The nanobody studied here covers a patch of strands and loops on intraflagellar transport protein 80 homolog, where aromatic and aliphatic side chains lie beside several charged ones. All structures and binding effects described below come from computation, so however plausible they seem, they remain unmeasured predictions.

Target sequence: MLRSTLAQQGTPVYSVAWGPDSEKVLYTSGKQLIIKPLQPNAKVLQWKAHDGVILKVDWNSVNDLILSAGEDCKYKVWDSYGRLLYSSQPHEYPVTSVAWALDGELFAVGS

Starting nanobody: QVQLQESGGGLVQAGGSLRLSCAASGTIFSSATPGWYRQAPGKERELVAGITGTGRTNYADSVKGRFTISRDNAKNTVYLQMNSLKPEDTAVYYCAVRVFIGGSGRPFSTYWGQGTQVTVSS

Backbone model:
Amino acid sequence: MLRSTLAQQGTPVYSVAWGPDSEKVLYTSGKQLIIKPLQPNAKVLQWKAHDGVILKVDWNSVNDLILSAGEDCKYKVWDSYGRLLYSSQPHEYPVTSVAWALDGELFAVGS
Amino acid sequence: QVQLQESGGGLVQAGGSLRLSCAASGTIFSSATPGWYRQAPGKERELVAGITGTGRTNYADSVKGRFTISRDNAKNTVYLQMNSLKPEDTAVYYCAVRVFIGGSGRPFSTYWGQGTQVTVSS
């Protein structure tokens, strides 16, 4: 059945994504990204990903890469260990939407 | 500027074992999707084994149960353990690494090693 609630420690969660095999959950917390494994006692990974509030994430199960975007007007790409692979130049406005194509070969960005 | 160096090939008797290594430089290996390919004379290059960032593996049917792919992210290295080798495994084996290079239009590039010869004698 279902799932634990990711709320909430007083910081809203704006976006969530499942990791591959549905064994981990990625979610936003202000400027931070958090990867929480469903297994009890597994280590939670948390890091500051943006210089502004993070608005959208997507985690593609084919390429195992994470997109994030937010109010710092950037999108970024991370590996599943939270290491930065790409940081866009700032857009004119906040980046509000990111999505991988299903096969993980392309992605789209919107604001 | 991504460089791949294969090693571990050579001549081995049928039934023997070899372990291939591919060390990557100039990229963050953990974000890559490495794989091993092979090409026998007069044949097309074929996928032998691949491993995803989450550690999921896939194998060609002809090598299942005999070959094992693994990765060591700390050393930026992917391995292919080849057991129970047969003469039909004779080929040049290539490491390939798929790397995110940026941009939504063409975000990935594939880099190839120069290959290492594996020869299995009967």
């Amino acid at each position: 059945m279902l799932r634990s609630t990711l709320a909430q420690q007083g910081t809203p969660v704006y976006s969530v994504a499942w990791g591959p095999d549905s064994e981990k959950v990625l979610y936003t917390s202000g400027k931070q990204l958090i990867i929480k494994p469903l297994q009890p006692n597994a280590k939670v990974l948390q890091w500051k990903a943006h210089d502004g509030v993070i608005l959208k994430v997507d985690w593609n199960s084919v390429n195992d890469l994470i997109l994030s975007a937010g109010e710092d007007c950037k999108y970024k790409v991370w590996d599943s260990y939270g290491r930065l692979l790409y940081s866009s130049q700032p857009h004119e406005y906040p980046v509000t939407s990111v999505a991988w194509a299903l096969d993980g070969e392309l992605f789209a960005v919107g604001s | 500027q991504v460089q791949l160096q294969e090693s571990g090939g050579g001549l081995v008797q049928a039934g023997g074992s070899l372990r291939l290594s591919c060390a990557a430089s100039g990229t963050i290996f953990s974000s890559a999707t490495p794989g091993w390919y092979r090409q026998a004379p007069g044949k097309e290059r074929e996928l032998v084994a691949g491993i995803t960032g989450t550690g999921r593996t896939n194998y060609a049917d002809s090598v299942k149960g005999r070959f094992t792919i693994s990765r060591d992210n700390a050393k930026n290295t992917v391995y292919l353990q080849m057991n129970s080798l047969k003469p039909e495994d004779t080929a040049v084996y290539y490491c390939a690494v798929r790397v995110f290079i940026g941009g939504s239009g063409r975000p990935f590039s594939t880099y190839w090693g120069q290959g290492t010869q594996v020869t299995v004698s009967s």

Residues are numbered sequentially along each chain, without an antibody numbering scheme. Substitutions are always in the binder's three binding loops, CDR1 to CDR3. Each mutant is compared with the template, the best design up to that point.

## Positions 28 and 104

The first mutant has threonine in place of Ile28 (CDR1) and proline in place of Ser104 (CDR3). The old residues rest against the target's Leu85 and Phe107, respectively. The modelled interface deteriorates. No reliable pose emerges, and either substitution could be responsible.

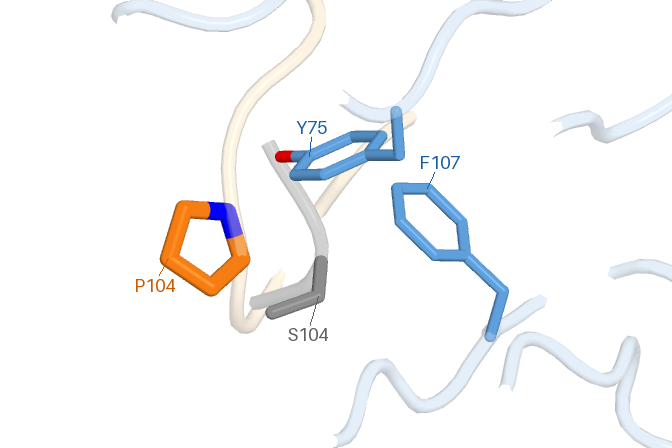
Proline in place of Ser104 near the target's Tyr75 and Phe107, with the old side chain gray, the new one orange and target residues blue. These views use one predicted model apiece and draw its polar contacts as dashes; the text goes by what most predictions agree on, which may be fewer bonds.

## Positions 98 and 100

In CDR3, tyrosine goes in place of Arg98, which forms a salt bridge with the target's Glu105, and leucine in place of Phe100, which nestles among the target's Leu65, Val77, Tyr86, Trp100 and Phe107. The modelled interface deteriorates, leaving the pose uncertain. Losing a charge pair and shrinking a hydrophobic anchor could both contribute.

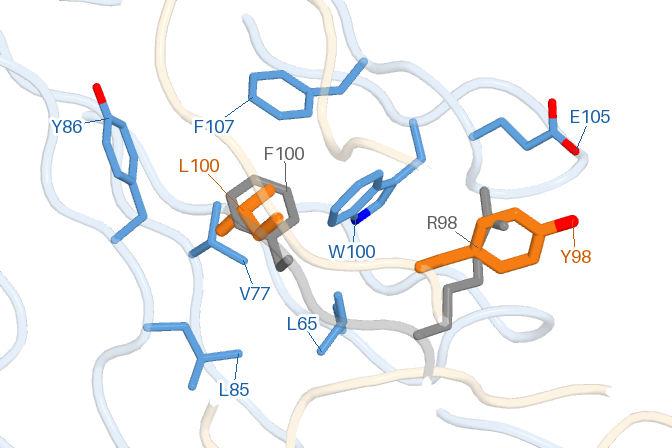
Tyrosine in place of Arg98 and leucine in place of Phe100, with target residues including Tyr86, Trp100 and Glu105.

## Position 98

Lysine in place of Arg98 offers the target's Glu105 a different positive partner. The modelled interface improves, and this mutant becomes the template. The salt bridge persists, so charge does not explain the gain; perhaps the slimmer lysine fits more easily.

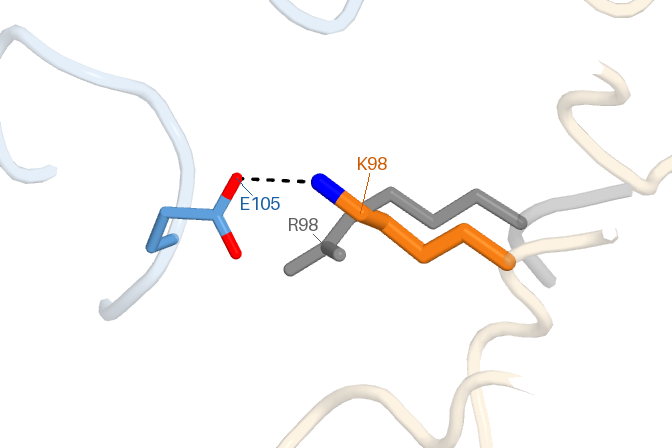
Lysine in place of Arg98 beside the target's Glu105.

## Position 31

Threonine in place of Ser31 adds a methyl group where CDR1 meets the target's Leu85. The modelled interface is essentially unchanged, so serine stays. Threonine makes no consistent contact, suggesting that the serine's packing is worth little in this template.

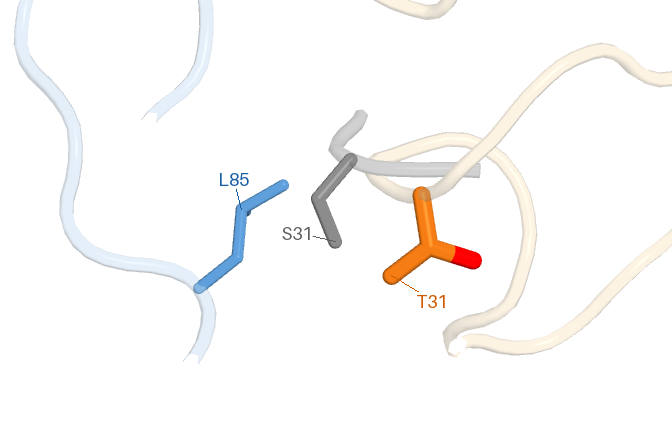
Threonine in place of Ser31 near the target's Leu85.

## Position 104

Next comes histidine in place of Ser104, which lies against the target's Phe107. This leaves the modelled interface about level, and the template stands. Histidine only grazes the target's Tyr75, so its ring seems to find nothing substantial to pack against.

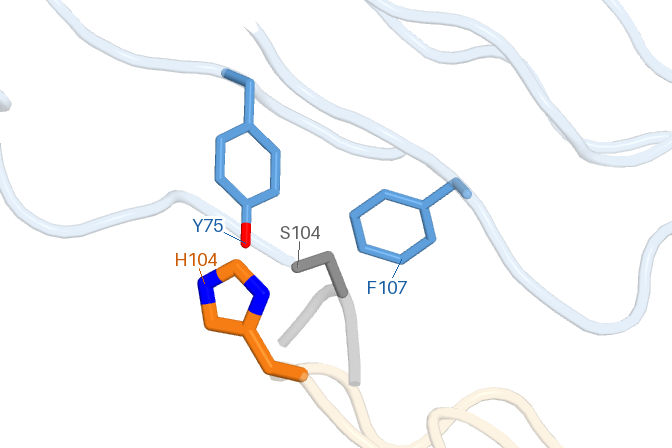
Histidine in place of Ser104, with the target's Tyr75 and Phe107.

## Position 102

This mutant carries serine in place of Gly102, a CDR3 residue that just brushes the target's Tyr86. The modelled interface deteriorates sharply, with no dependable pose. So faint a contact cannot explain this; the loop may need a backbone shape, or a tight clearance, that only glycine allows.

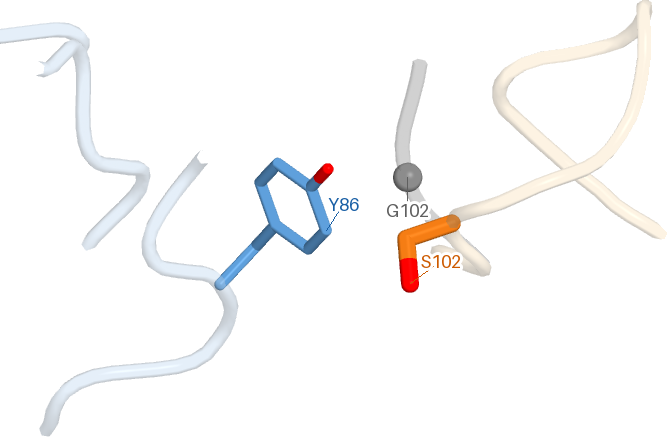
Serine in place of Gly102 near the target's Tyr86.

## Position 101

Valine in place of Ile101 shortens a CDR3 side chain that scarcely reaches the target's Tyr86. The modelled interface holds steady, and isoleucine is retained. Valine keeps the same glancing contact, as suits an apparently peripheral side chain.

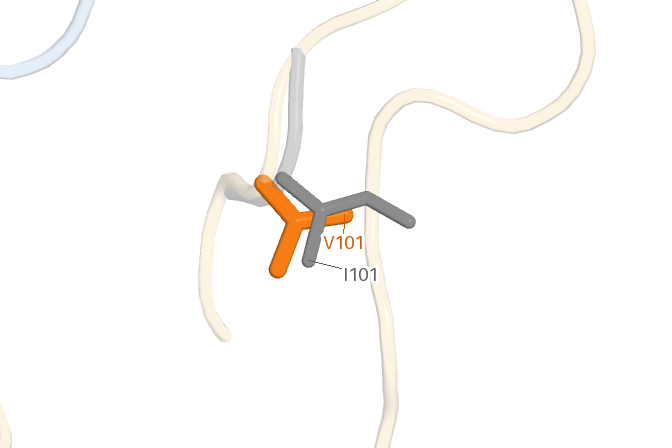
Valine in place of Ile101, with no target residue near enough to draw.

## Position 103

Alanine goes in place of Gly103, where CDR3 skims the target's Tyr75, Tyr86 and Phe107. The modelled interface deteriorates. Only the light touch on Tyr86 remains, so the added methyl group may nudge the loop away from these rings.

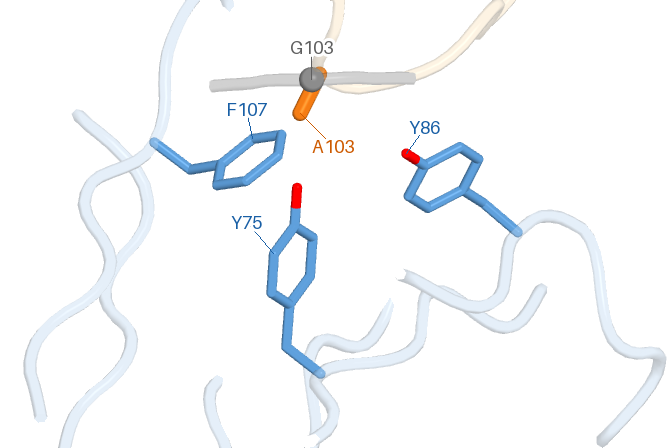
Alanine in place of Gly103, with the target's Tyr75, Tyr86 and Phe107.

## Position 28

Aspartate in place of Ile28 puts a charge on a residue that has no stable target contact in the current template. The modelled interface improves, making this the new template. Asp28 forms a salt bridge with the target's Arg83. The binder also gains hydrogen bonds from Ser31 to the target's Asp79 and Arg83, and from Thr52 to the target's Asp64. The charge pair plausibly helps settle CDR1 and CDR2 onto the surface.

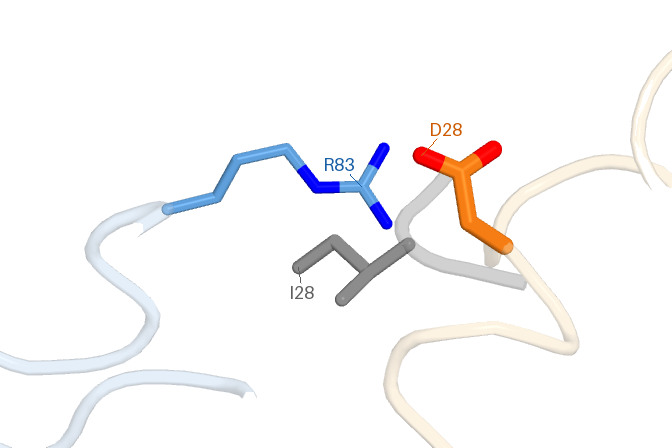
Aspartate in place of Ile28 beside the target's Arg83, with the old binder laid onto the new pose.

## Positions 30 and 56

Lysine goes in place of Ser30 (CDR1), which hydrogen-bonds to the target's Arg83, and alanine in place of Arg56 (CDR2). In this template, Arg56 leans on the target's Pro20, hydrogen-bonds to its Ser61 backbone and pairs with its Asp64. A large deterioration of the modelled interface follows. Lys30 presses a positive charge against Arg83, while Ala56 makes no lasting contact. Repulsion and lost contacts probably both count, though their shares are unknown.

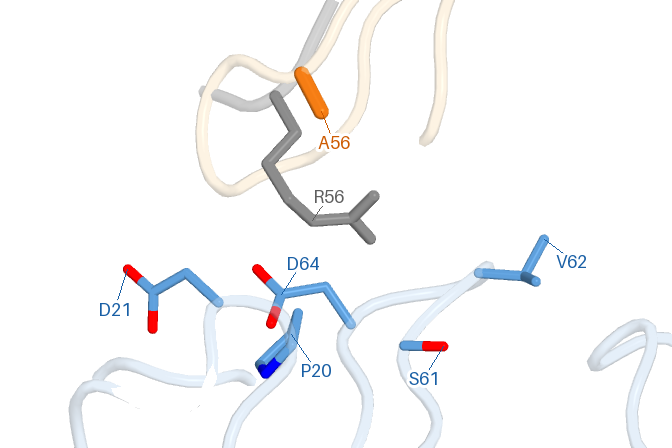
Alanine in place of Arg56, with target residues including Pro20, Ser61 and Asp64.

## Position 52

Proline in place of Thr52 alters a CDR2 residue that touches and hydrogen-bonds to the target's Asp64. The modelled interface deteriorates greatly, and the pose becomes unreliable. Proline cannot donate a hydrogen bond, and its ring may also distort the loop.

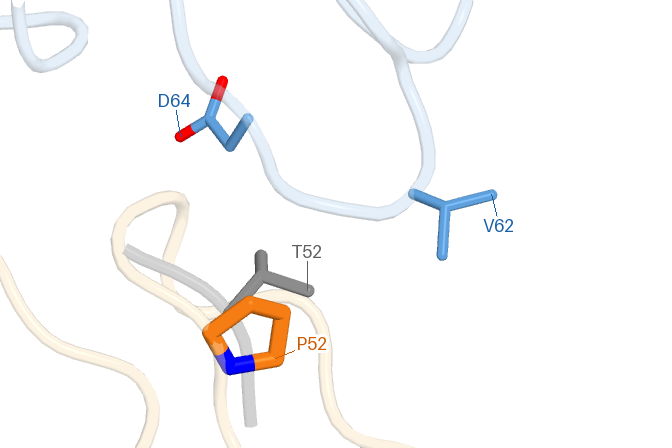
Proline in place of Thr52, with the target's Val62 and Asp64.

## Positions 53 and 56

Here arginine stands in place of Gly53, whose backbone hydrogen-bonds to the target's Tyr81, and proline in place of Arg56, the partner of the target's Pro20, Ser61 and Asp64. The modelled interface deteriorates severely. With no trustworthy pose, crowding at 53 and a constrained backbone at 56 are only possible explanations.

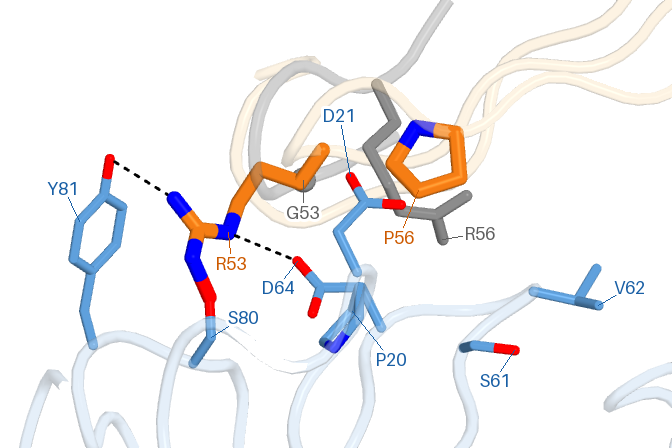
Arginine in place of Gly53 and proline in place of Arg56, with target residues including Pro20, Asp64 and Tyr81.

## Positions 52 and 53

This mutant combines arginine in place of Thr52 with serine in place of Gly53, residues that hydrogen-bond to the target's Asp64 and Tyr81, respectively. The modelled interface deteriorates. Yet Ser53 keeps the backbone bond, and Arg52 pairs with Asp64 and bonds to the backbone of the target's Ser61 and Val62. The binder's Arg56 gains a salt bridge to the target's Asp21 but loses Ser61, and its Thr54 loses a backbone bond to Asp64. The new contacts may come at the cost of displacing their neighbours.

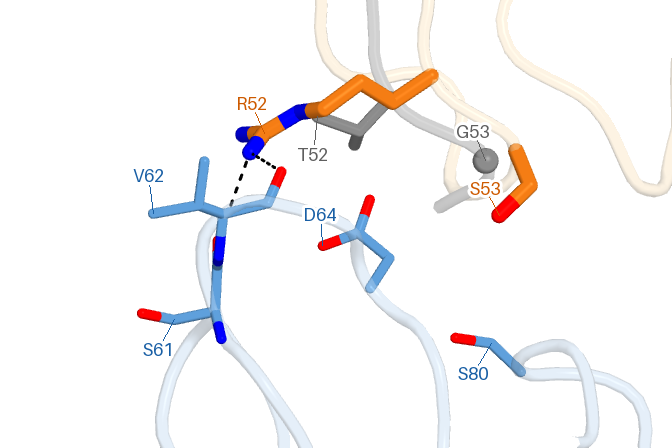
Arginine in place of Thr52 and serine in place of Gly53, with the target's Ser61, Val62, Asp64 and Ser80.

## Positions 28 and 98

Asparagine goes in place of Asp28 and arginine in place of Lys98, changing the partners of the target's Arg83 and Glu105. The modelled interface deteriorates steeply, and no convincing pose remains. Neutralizing position 28 and undoing the earlier gain at 98 may both contribute.

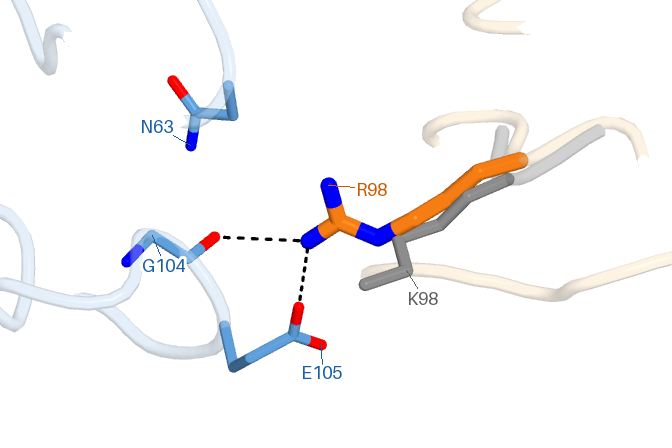
Arginine in place of Lys98, with the target's Asn63, Gly104 and Glu105.

## Positions 100 and 102

Leucine in place of Phe100, which sits in the target's hydrophobic cluster, is paired with aspartate in place of Gly102, which skims the target's Tyr86. The modelled interface deteriorates badly, without a settled pose. Since serine alone at 102 is very costly, losing the glycine could suffice, and leucine's role remains unclear.

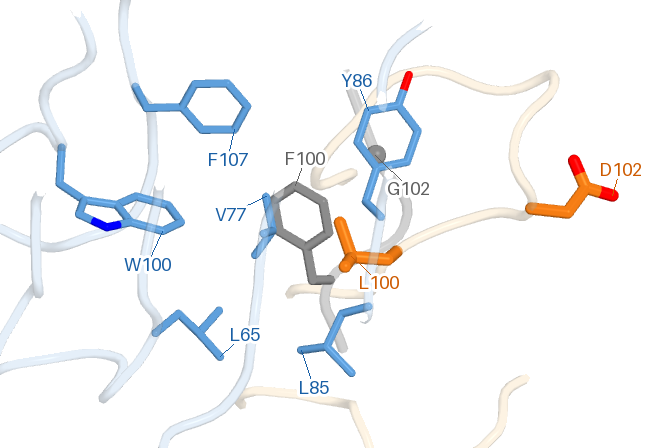
Leucine in place of Phe100 and aspartate in place of Gly102, with target residues including Val77, Tyr86 and Phe107.

## Positions 31 and 108

Aspartate goes in place of Ser31, which hydrogen-bonds to the target's Asp79 and Arg83 and touches its Leu85. Leucine goes in place of Phe108 (CDR3), which lies against the target's Asn63, Leu65, Trp100 and Glu105. The result is a major deterioration of the modelled interface, with the pose in doubt. Asp31 might repel Asp79, and leucine might underfill the space the ring occupied.

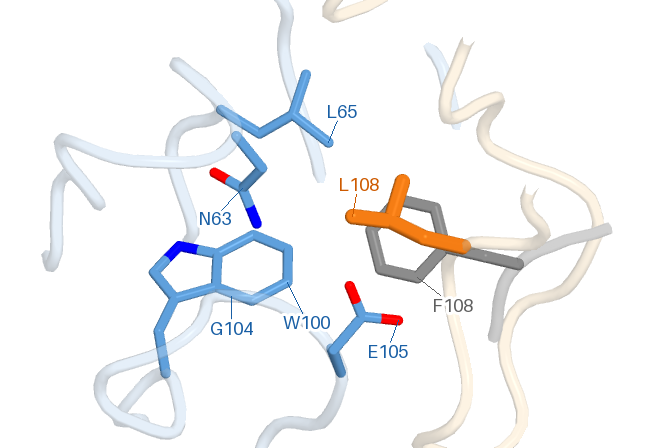
Leucine in place of Phe108, with target residues including Leu65, Trp100 and Glu105.

## Positions 31 and 56

Threonine in place of Ser31 is now combined with leucine in place of Arg56. The serine contacts the target's Asp79, Arg83 and Leu85, and the arginine its Pro20, Ser61 and Asp64. The modelled interface improves, and both substitutions are kept.

Thr31 rests against Arg83 and Leu85, and Leu56 against Pro20 and Asp64. Elsewhere, the binder's Thr52 and Thr54 gain packing against the target's Asn63 and Asp79, respectively. Ser30 now bonds to Arg83 through backbone instead of side chain, while the Asp28 salt bridge and Thr52 hydrogen bond disappear. Closer packing may outweigh the lost polar contacts. Thr31 alone was neutral, but on a different template, so neither substitution can take sole credit.

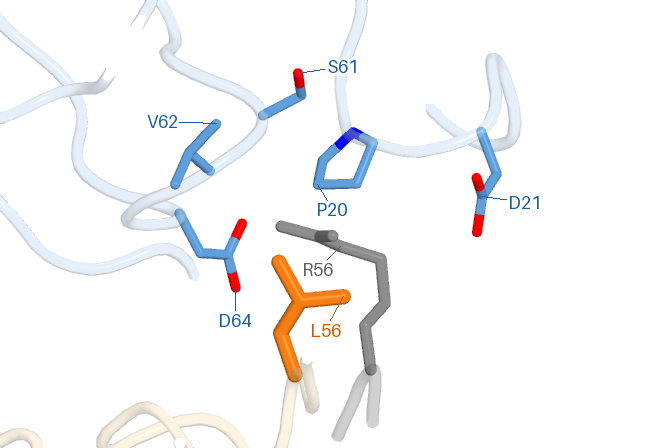
Leucine in place of Arg56, with target residues including Pro20, Ser61 and Asp64.

## What the target wants

The best design overall carries Asp28, Thr31, Leu56 and Lys98. Its modelled interface is greatly improved over the start, although predicted with only moderate confidence.

Final nanobody: QVQLQESGGGLVQAGGSLRLSCAASGTDFSTATPGWYRQAPGKERELVAGITGTGLTNYADSVKGRFTISRDNAKNTVYLQMNSLKPEDTAVYYCAVKVFIGGSGRPFSTYWGQGTQVTVSS

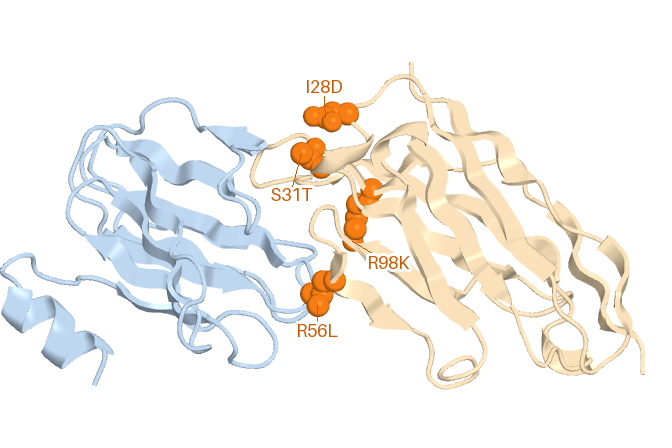
The final complex, with the target pale blue, the binder pale orange and side chains differing from the start as orange spheres.

The predictions favor a hydrophobic CDR3 core: Phe100 against the target's Val77, Leu85, Tyr86 and Phe107, Phe108 against its Leu65 and Trp100, and Pro107 against its Leu106 and Phe107. Neither phenylalanine was changed alone, so their importance is inferred mainly from contacts. Lysine is preferred to arginine at 98, opposite the target's Glu105. Glycine is favored at 102 and 103, whereas 101 tolerates valine and 104 histidine.

In CDR1, the predictions favor small polar residues at 30 and 31 near the target's Arg83, and aspartate at 28, although its salt bridge is absent from the final model. In CDR2, they favor keeping Thr52, Gly53 and Thr54 along the target's Asn63, Asp64 and Tyr81, with leucine at 56 against its Pro20 when paired with Thr31. They argue against proline at 52 and, less certainly, against bulky additions at 52 and 53 or a positive charge beside the target's Arg83.